Mutating a minibinder against a Bradyrhizobium Crp/Fnr family regulator

The target is a Crp/Fnr family transcriptional regulator from Bradyrhizobium, possibly a single domain of it.

Target sequence: MEWIKPFMTERKYRRGDTLFKIHDTANEMFLTVTGKFLVKEINVEIPPGRLMGELGFLTPNNRRTGTVECIEDGQVLTITYERLLEIYFQSNQQFGYYILLLTSQRLLENNQRLQENISRLEATLAQEKAARETAAAHGIA

Starting binder sequence: SLERLAKKIAFISDAKFFLREMKENGSEGFSDEEYDEIEKSLEEYLEELMAAYEEEKLEAEEAQ

Co-folded model of the target and the binder:
């Protein structure tokens, strides 16, 4: 944590602040240090020590894929995508490796959450189908 | 820009290489399935970046 501060900028947020919105053009990512943040579209809480806003970097159009709101007062470290690339290619591959590890963790978490959502929707559809079949059998709409 | 897309592509390509080294060394504690899942995600993003790079390259050549 301390060794990365020279590469990143500290920023504070209060509960209720929006860090970025879905579909916005993205140019920076955030590492949480204190507080708590929420990805509103998937209702996922982000604790300290996690990366946010990294997916825009992975896309060709730098577009936000979610909305992040601060839900407990806190502090983040932020870096622009341009600065990340400058650091990686000019002087410090170890920082890029660290960002890779945090990105990898986020990719796994996102995939797990998507699978849980798919499973929940499939269960809901199965329950609705069963209810319709029961209603049809008894003449109940 | 082409230069920014090229740097992103290079970064993500390096990321795939480092991920394979982490898997071979066992250094990060991800399971084999987790390593494969991360690599698949990076490959999908890399494919999108390369397609966008080629499209912008063609547009830049037409503008010259």
């Amino acid at each position: 944590m301390e060794w990365i501060k020279p590469f990143m900028t500290e920023r504070k947020y209060r509960r209720g602040d929006t860090l970025f919105k879905i579909h916005d053009t993205a140019n920076e990512m955030f590492l949480t240090v204190t507080g708590k943040f929420l990805v509103k579209e998937i209702n996922v809480e982000i604790p300290p020590g996690r990366l946010m806003g990294e997916l825009g970097f992975l896309t060709p159009n730098n577009r936000r894929t979610g909305t992040v709101e601060c839900i407990e007062d806190g502090q983040v470290l932020t870096i622009t995508y341009e600065r990340l690339l400058e650091i990686y290619f000019q002087s410090n591959q170890q920082f890029g490796y660290y960002i890779l590890l945090l990105t990898s963790q986020r990719l796994l978490e996102n995939n797990q959450r998507l699978q849980e959502n798919i499973s929940r929707l499939e269960a809901t559809l199965a329950q609705e189908k069963a209810a319709r079949e029961t209603a049809a059998a008894h003449g109940i709409a | 820009s082409l230069e920014r897309l090229a740097k992103k592509i290079a970064f993500i390509s390096d990321a795939k290489f480092f991920l394979r080294e982490m898997k071979e060394n066992g250094s990060e504690g991800f399971s084999d399935e987790e390593y494969d899942e991360i690599e698949k995600s990076l490959e999908e993003y890399l494919e999108e970046l390369m397609a966008a790079y080629e499209e912008e390259k063609l547009e830049a050549e037409e503008a010259q």

All structures and effects described here are computed predictions, and real binding may differ.

1. Problem: Following K8->F, how does the binder compare with the starting design? Solution: It is predicted to bind far worse. K8, in the binder's first helix, lies against target F57 and hydrogen bonds to target N62 and the backbone of F57 and T59. With phenylalanine there, the binder cannot be placed reliably. A phenyl ring cannot donate those bonds, which probably anchor the helix. K8 stays.

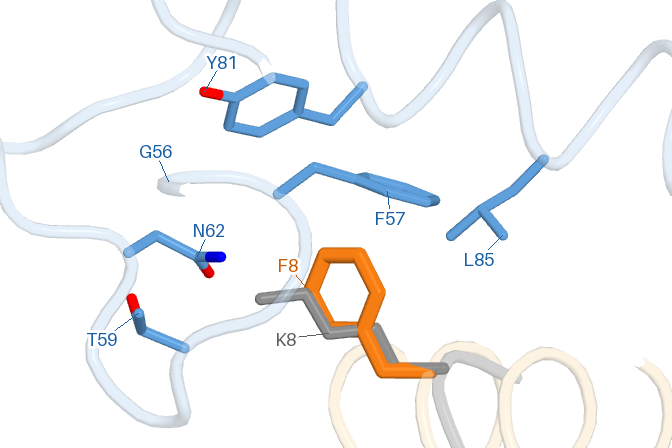
The binder's K8->F mutation near target F57, T59 and N62, with the old side chain gray, the new one orange and target residues blue. In every panel, a dashed line is a polar contact in that particular model; the text goes by what most predictions agree on, which may be fewer bonds.

2. Problem: How does A15->Q + E37->A alter the interaction with the target? Solution: The predicted interaction is diminished. In the first helix, Q15 keeps alanine's contact with target L100 and adds a hydrogen bond to the backbone of G96. In the second, E37 rests on target L108 and N111 and bonds to N111, whereas A37 hardly reaches either. Binder S41 also loses its bond to N111. These losses may outweigh the gain, or glutamine may suit its greasy surroundings poorly. Neither mutation is kept.

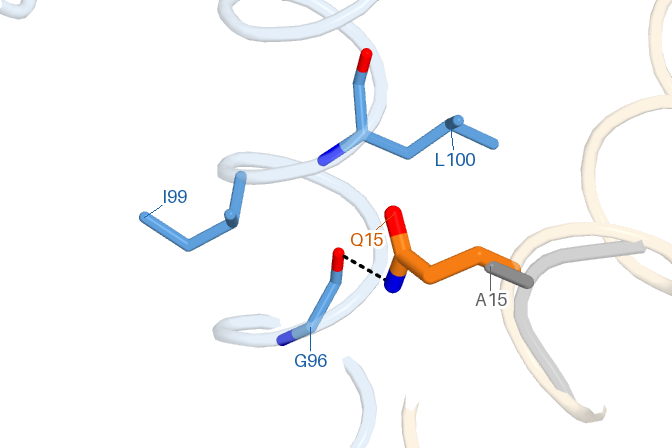
Binder A15->Q beside target G96, I99 and L100.

3. Problem: Does K7->R + F11->A improve, impair or maintain binding? Solution: It is expected to impair binding severely. In the first helix, R7 lies on target L85 and F89 just as lysine does. F11 nestles among target F57, L85, Y88 and G96, but A11 reaches only Y88. Emptying this hydrophobic pocket is the likelier cause, although the mutations are not separated here. The starting design remains the best so far.

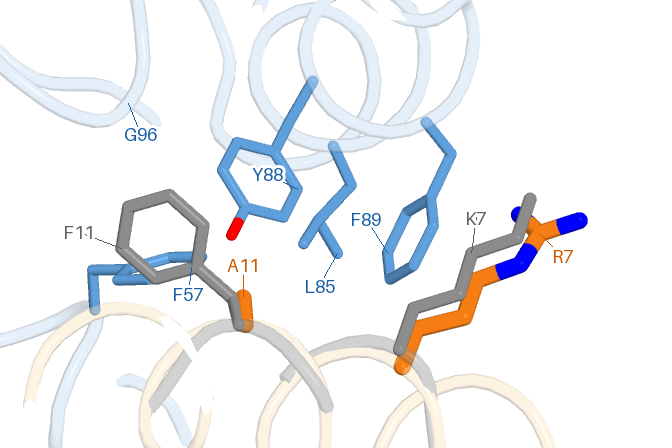
Binder K7->R + F11->A with target F57, L85, Y88, F89 and G96.

4. Problem: Is the F11->L + E28->Q variant going to bind the target worse? Solution: Yes, worse, according to the prediction. L11 still meets target F57 and Y88 but gives up L85 and G96. In the binder's loop, E28 leans on target L101, while Q28 only grazes it and Y97. Leucine is hydrophobic but may be too small to fill the pocket, and the looser loop contact could contribute. Both mutations are dropped.

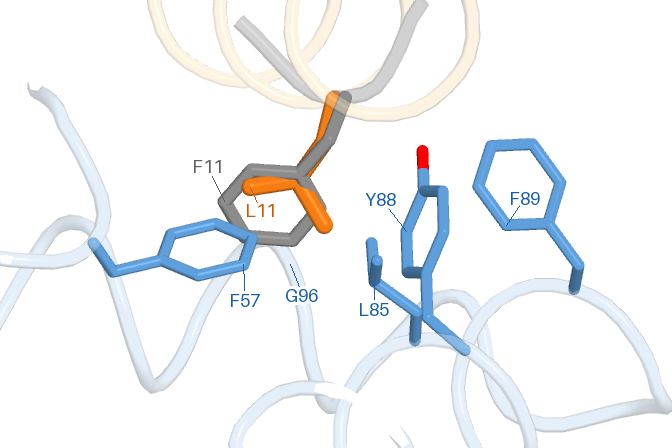
Binder F11->L among target F57, L85, Y88, F89 and G96.

5. Problem: Is this binder improved by L5->F + A52->L? Solution: It appears not; predicted binding worsens. Binder positions 5 and 52, one on each helix, touch P60 in a target loop both before and after the change. The contacts therefore do not explain the decline, and the pair is set aside.

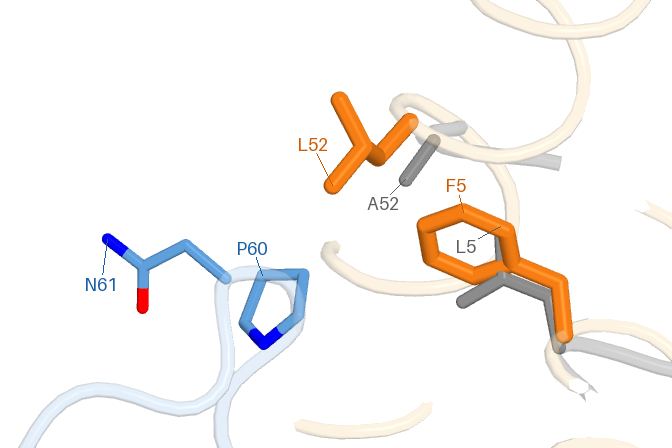
Binder L5->F + A52->L near target P60 and N61.

6. Problem: If L5->A + D14->I were the only difference from the best design so far, would binding remain the same? Solution: No, it is predicted to fall sharply. In the first helix, L5 touches target P60, and D14 both lies against and hydrogen bonds to target Y88. The variant has no dependable bound arrangement. Alanine shortens the reach toward the proline and isoleucine cannot accept the tyrosine's hydrogen bond, so either loss could matter. Neither mutation is retained.

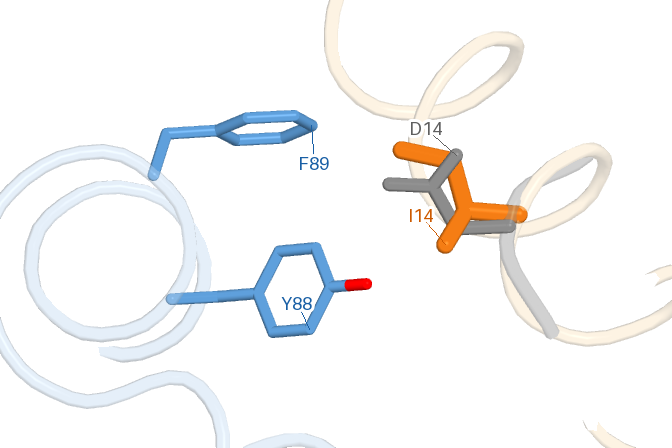
Binder D14->I next to target Y88 and F89.

7. Problem: Following A15->N + E34->L, how does the binder compare with the best design so far? Solution: It is modelled to bind worse. N15 keeps target L100, adds T103 and hydrogen bonds to S104. In the second helix, L34 extends glutamate's contact with target L108 to N111 and Q112. However, binder L5, E28 and F30 lose touch with target P60, L101 and S104, respectively. The local gains may come at the expense of the fit elsewhere, and the variant is discarded.

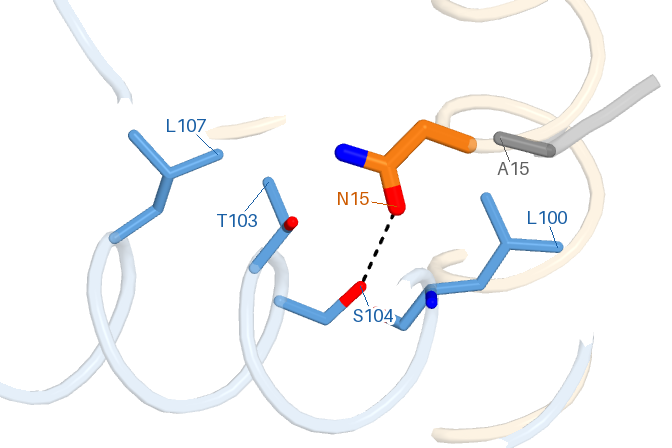
Binder A15->N with target L100, T103, S104 and L107.

8. Problem: How does I38->Q + S41->N alter the interaction? Solution: The computed interaction is diminished. In the second helix, I38 sits on target S104 and L108, and Q38 trades S104 for L107. S41 touches target L107 and bonds to N111, whereas N41 merely brushes N111. Amides plausibly make poor partners for this leucine-rich stretch of target helix, though the effect cannot be assigned to either alone. The starting design stands.

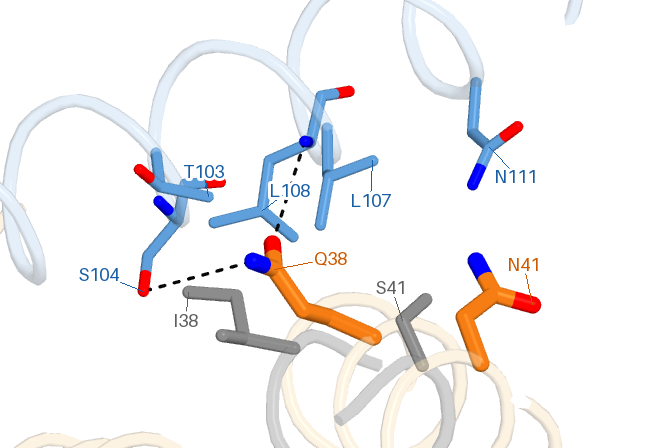
Binder I38->Q + S41->N facing target S104, L107, L108 and N111.

9. Problem: Does E37->I + L49->I improve, impair or maintain binding? Solution: It likely maintains the predicted binding. I37 still covers target L108 and N111, although the hydrogen bonds from binder positions 37 and 41 to N111 disappear. Farther along the second helix, I49 keeps leucine's contact with target P60 and adds L58. Either those bonds matter little or hydrophobic contact compensates for them. With no advantage, the mutations are not adopted.

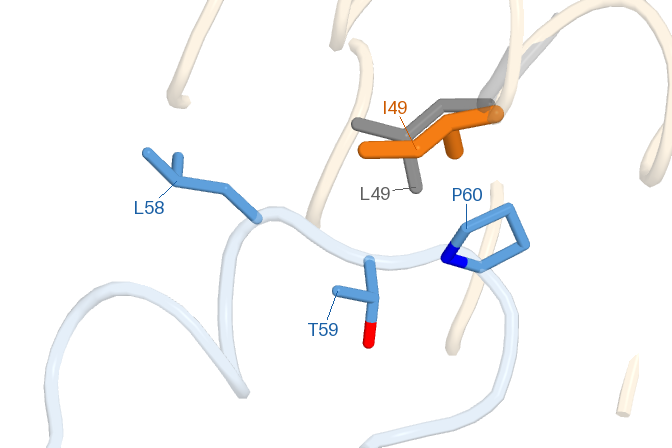
Binder L49->I beside target L58, T59 and P60.

10. Problem: Is the K7->R + L42->F variant going to bind the target worse? Solution: No, it is predicted to bind better. R7 preserves the contacts with target L85 and F89. In the second helix, F42 adds target T103 to leucine's contact with L107, while binder F11 gains target L84 and L100. The larger ring may fill spare room and help seat F11, but arginine could share the credit. Both mutations are carried forward in the new best design so far.

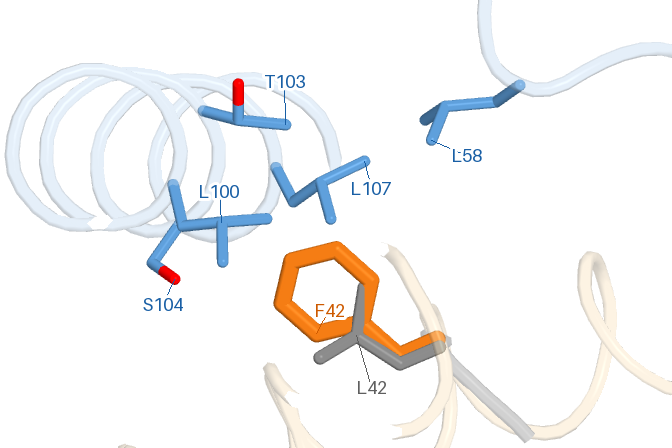
Binder L42->F near target L58, L100, T103, S104 and L107.

11. Problem: Is this binder improved by L49->F? Solution: It appears not; modelled binding worsens. Where L49 touches target P60, F49 spreads over L58, T59 and P60. Yet binder F11 loses target L84 and L100, and binder I12 loses L58. A bulky ring here seems to push the first helix out of its close fit, so L49 stays.

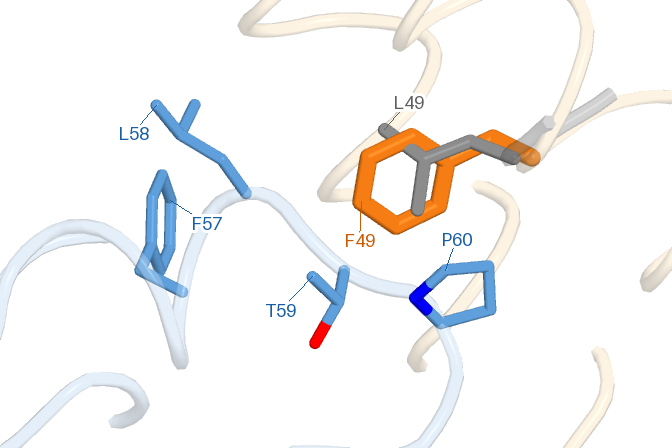
Binder L49->F against target F57, L58, T59 and P60.

12. Problem: If M22->N + E34->R were the only difference from the best design so far, would binding remain the same? Solution: Yes, it is expected to stay about the same. M22, in the first helix, now only skims target L101, and N22 makes no lasting contact. R34 rests on target L108 as glutamate does. This suggests that position 22 has little to lose and that the sign of the charge at 34 matters little. Neither mutation is taken up.

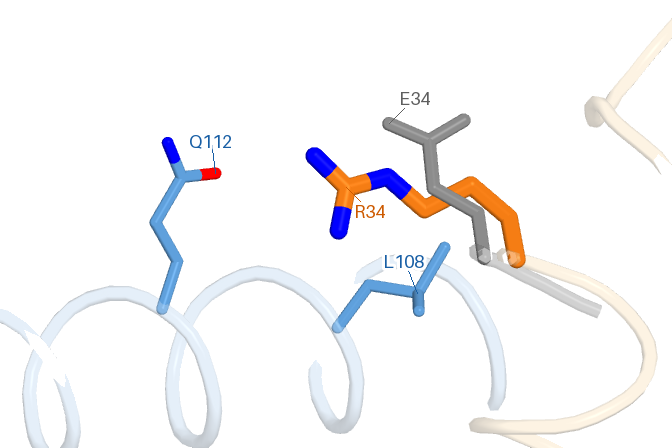
Binder E34->R near target L108 and Q112.

13. Problem: Following F11->R + E34->Y, how does the binder compare with the best design so far? Solution: It is predicted to bind far worse. F11 is by now surrounded by target F57, L84, L85, Y88, F89, G96 and L100, while E34 touches target L108. No trustworthy complex emerges for the variant. Burying a charge in so hydrophobic a pocket is the probable cause, although Y34 is not tested alone. Both are dropped.

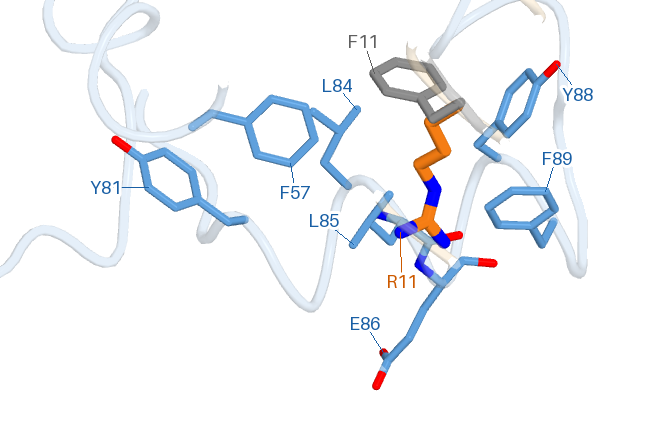
Binder F11->R, overlaid on the earlier design's pose, with target F57, L84, L85, Y88 and F89.

14. Problem: How does E48->I + L49->A alter the interaction? Solution: The predicted interaction is greatly diminished. Both original residues, in the second helix, touch target P60. I48 still does, but A49 has no consistent partner on the target. Binder R7 also loses target F89, and binder F11 loses G96. Alanine may be too short to brace the target loop, though I48 could play a part. The pair is not kept.

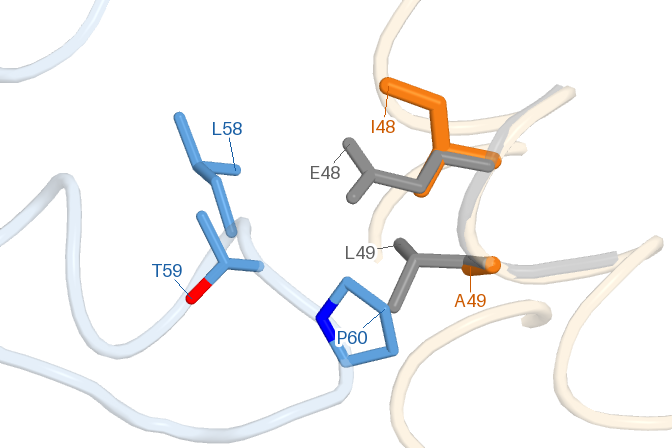
Binder E48->I + L49->A beside target L58, T59 and P60.

15. Problem: Does A52->Y improve, impair or maintain binding? Solution: It likely improves binding, by the prediction. Y52 meets target P60 as alanine does, and nearby binder L49 now reaches target L58. A flat aromatic ring can cover a proline more fully than a methyl group can, which may explain the gain. Leucine, tried here alongside L5->F, offers no such face. Y52 joins the best design so far.

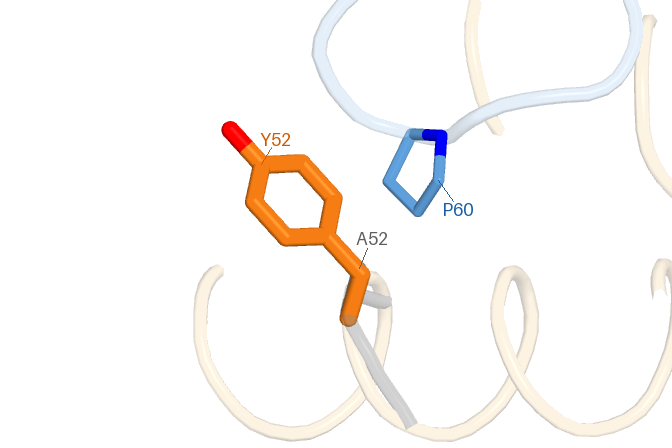
Binder A52->Y next to target P60.

16. Problem: Is the F11->W + Y45->L variant going to bind the target worse? Solution: Yes, far worse in the prediction. W11 retains target F57, L85, Y88 and L100 but loses L84, F89 and G96. In the second helix, L45 keeps tyrosine's contact with target L58 and swaps L55 for L107. Binder I12 also slips off target F57 and L58. Tryptophan may be too large to seat properly, and removing the ring at 45 may add to the cost. Both are discarded.

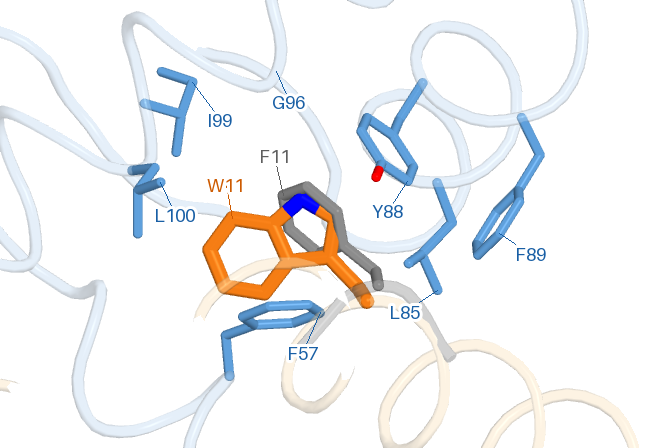
Binder F11->W among target F57, L85, Y88, F89, G96 and L100.

17. Problem: Is this binder improved by Y45->F? Solution: It appears not; predicted binding hardly changes. F45 keeps target L55 and L58 and also touches L107. The ring seems to do the work among these leucines, with little help from the hydroxyl. Y45 stays.

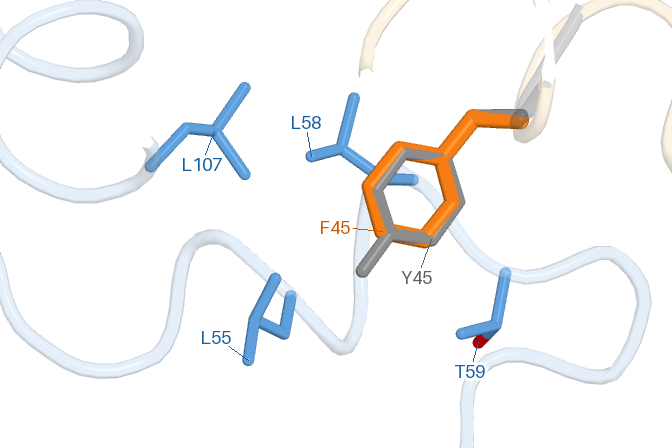
Binder Y45->F with target L55, L58, T59 and L107.

18. Problem: If A15->W + G29->I were the only difference from the best design so far, would binding remain the same? Solution: No, it is predicted to increase. Where A15 touches just target L100, W15 spans Y97, L100 and L101 and hydrogen bonds to S104. In the binder's loop, G29 has no stable contact and I29 only grazes target L101. Tryptophan probably helps by supplying a broad hydrophobic face that glutamine and asparagine lack, but its effect is not isolated. Both mutations are carried forward.

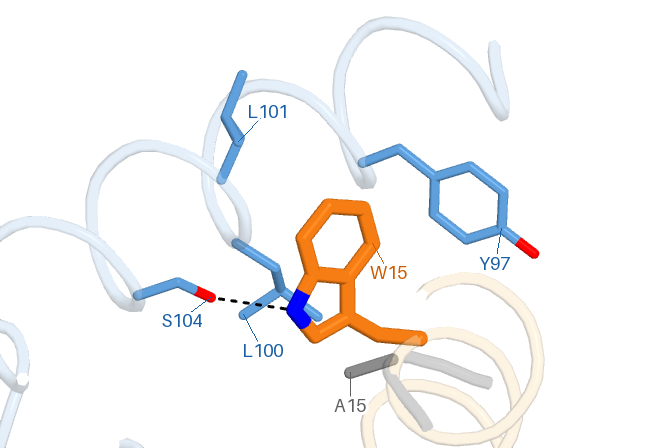
Binder A15->W with target Y97, L100, L101 and S104.

19. Problem: Following A10->V, how does the binder compare with the best design so far? Solution: It is expected to bind comparably. In the first helix, V10 touches target F89 just as alanine does. The extra methyl groups find no new partner and apparently add little, so A10 stays.

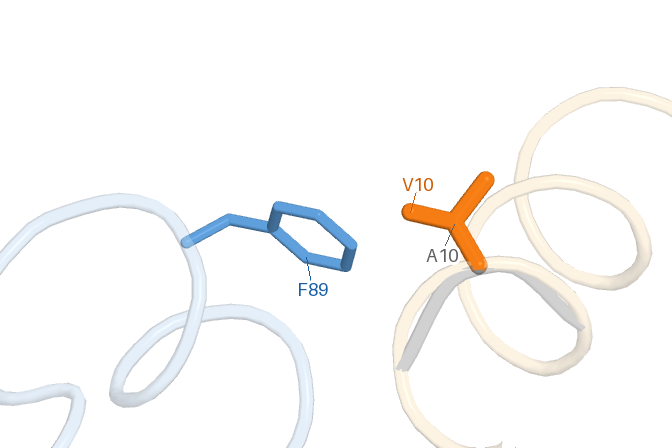
Binder A10->V beside target F89.

The best design overall carries K7->R + A15->W + G29->I + L42->F + A52->Y and is predicted to bind far better than the starting design, with a confidently modelled interface.

Final binder sequence: SLERLARKIAFISDWKFFLREMKENGSEIFSDEEYDEIEKSFEEYLEELMAYYEEEKLEAEEAQ

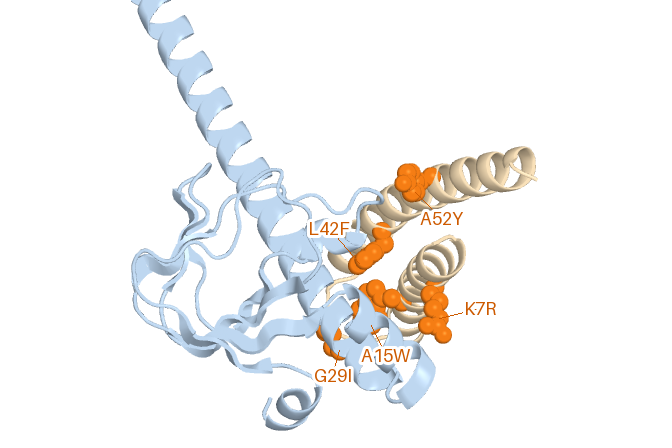
The final complex, with the target pale blue, the binder pale orange and side chains that differ from the start shown as orange spheres.

The predictions favor a largely hydrophobic interface held by a few polar anchors. On the binder's first helix, they favor phenylalanine at 11, in the pocket lined by target F57, L85, Y88 and L100, and lysine at 8 for bonding to target F57, T59 and N62. The best design also has W15 across target Y97, L100 and L101, D14 bonded to target Y88, and a salt bridge from R4 to target E82.

On the second helix, the predictions favor hydrophobic I38 and F42 along target S104, L107 and L108, and an aromatic ring at 45 against target L58. Around target P60, they favor leucine or isoleucine at binder position 49 and tyrosine at 52. Binder positions 10, 22, 34 and 37 tolerate some changes.

The predictions argue against removing the hydrogen bonding at binder position 8, placing a smaller, larger or charged side chain at 11, and either crowding or emptying 49. Variants with small polar amides at 15, or amides at 38 and 41, also fare worse. Many of these preferences come from paired mutations and remain inferences, and an added contact appears to help only when the core of the interface stays seated.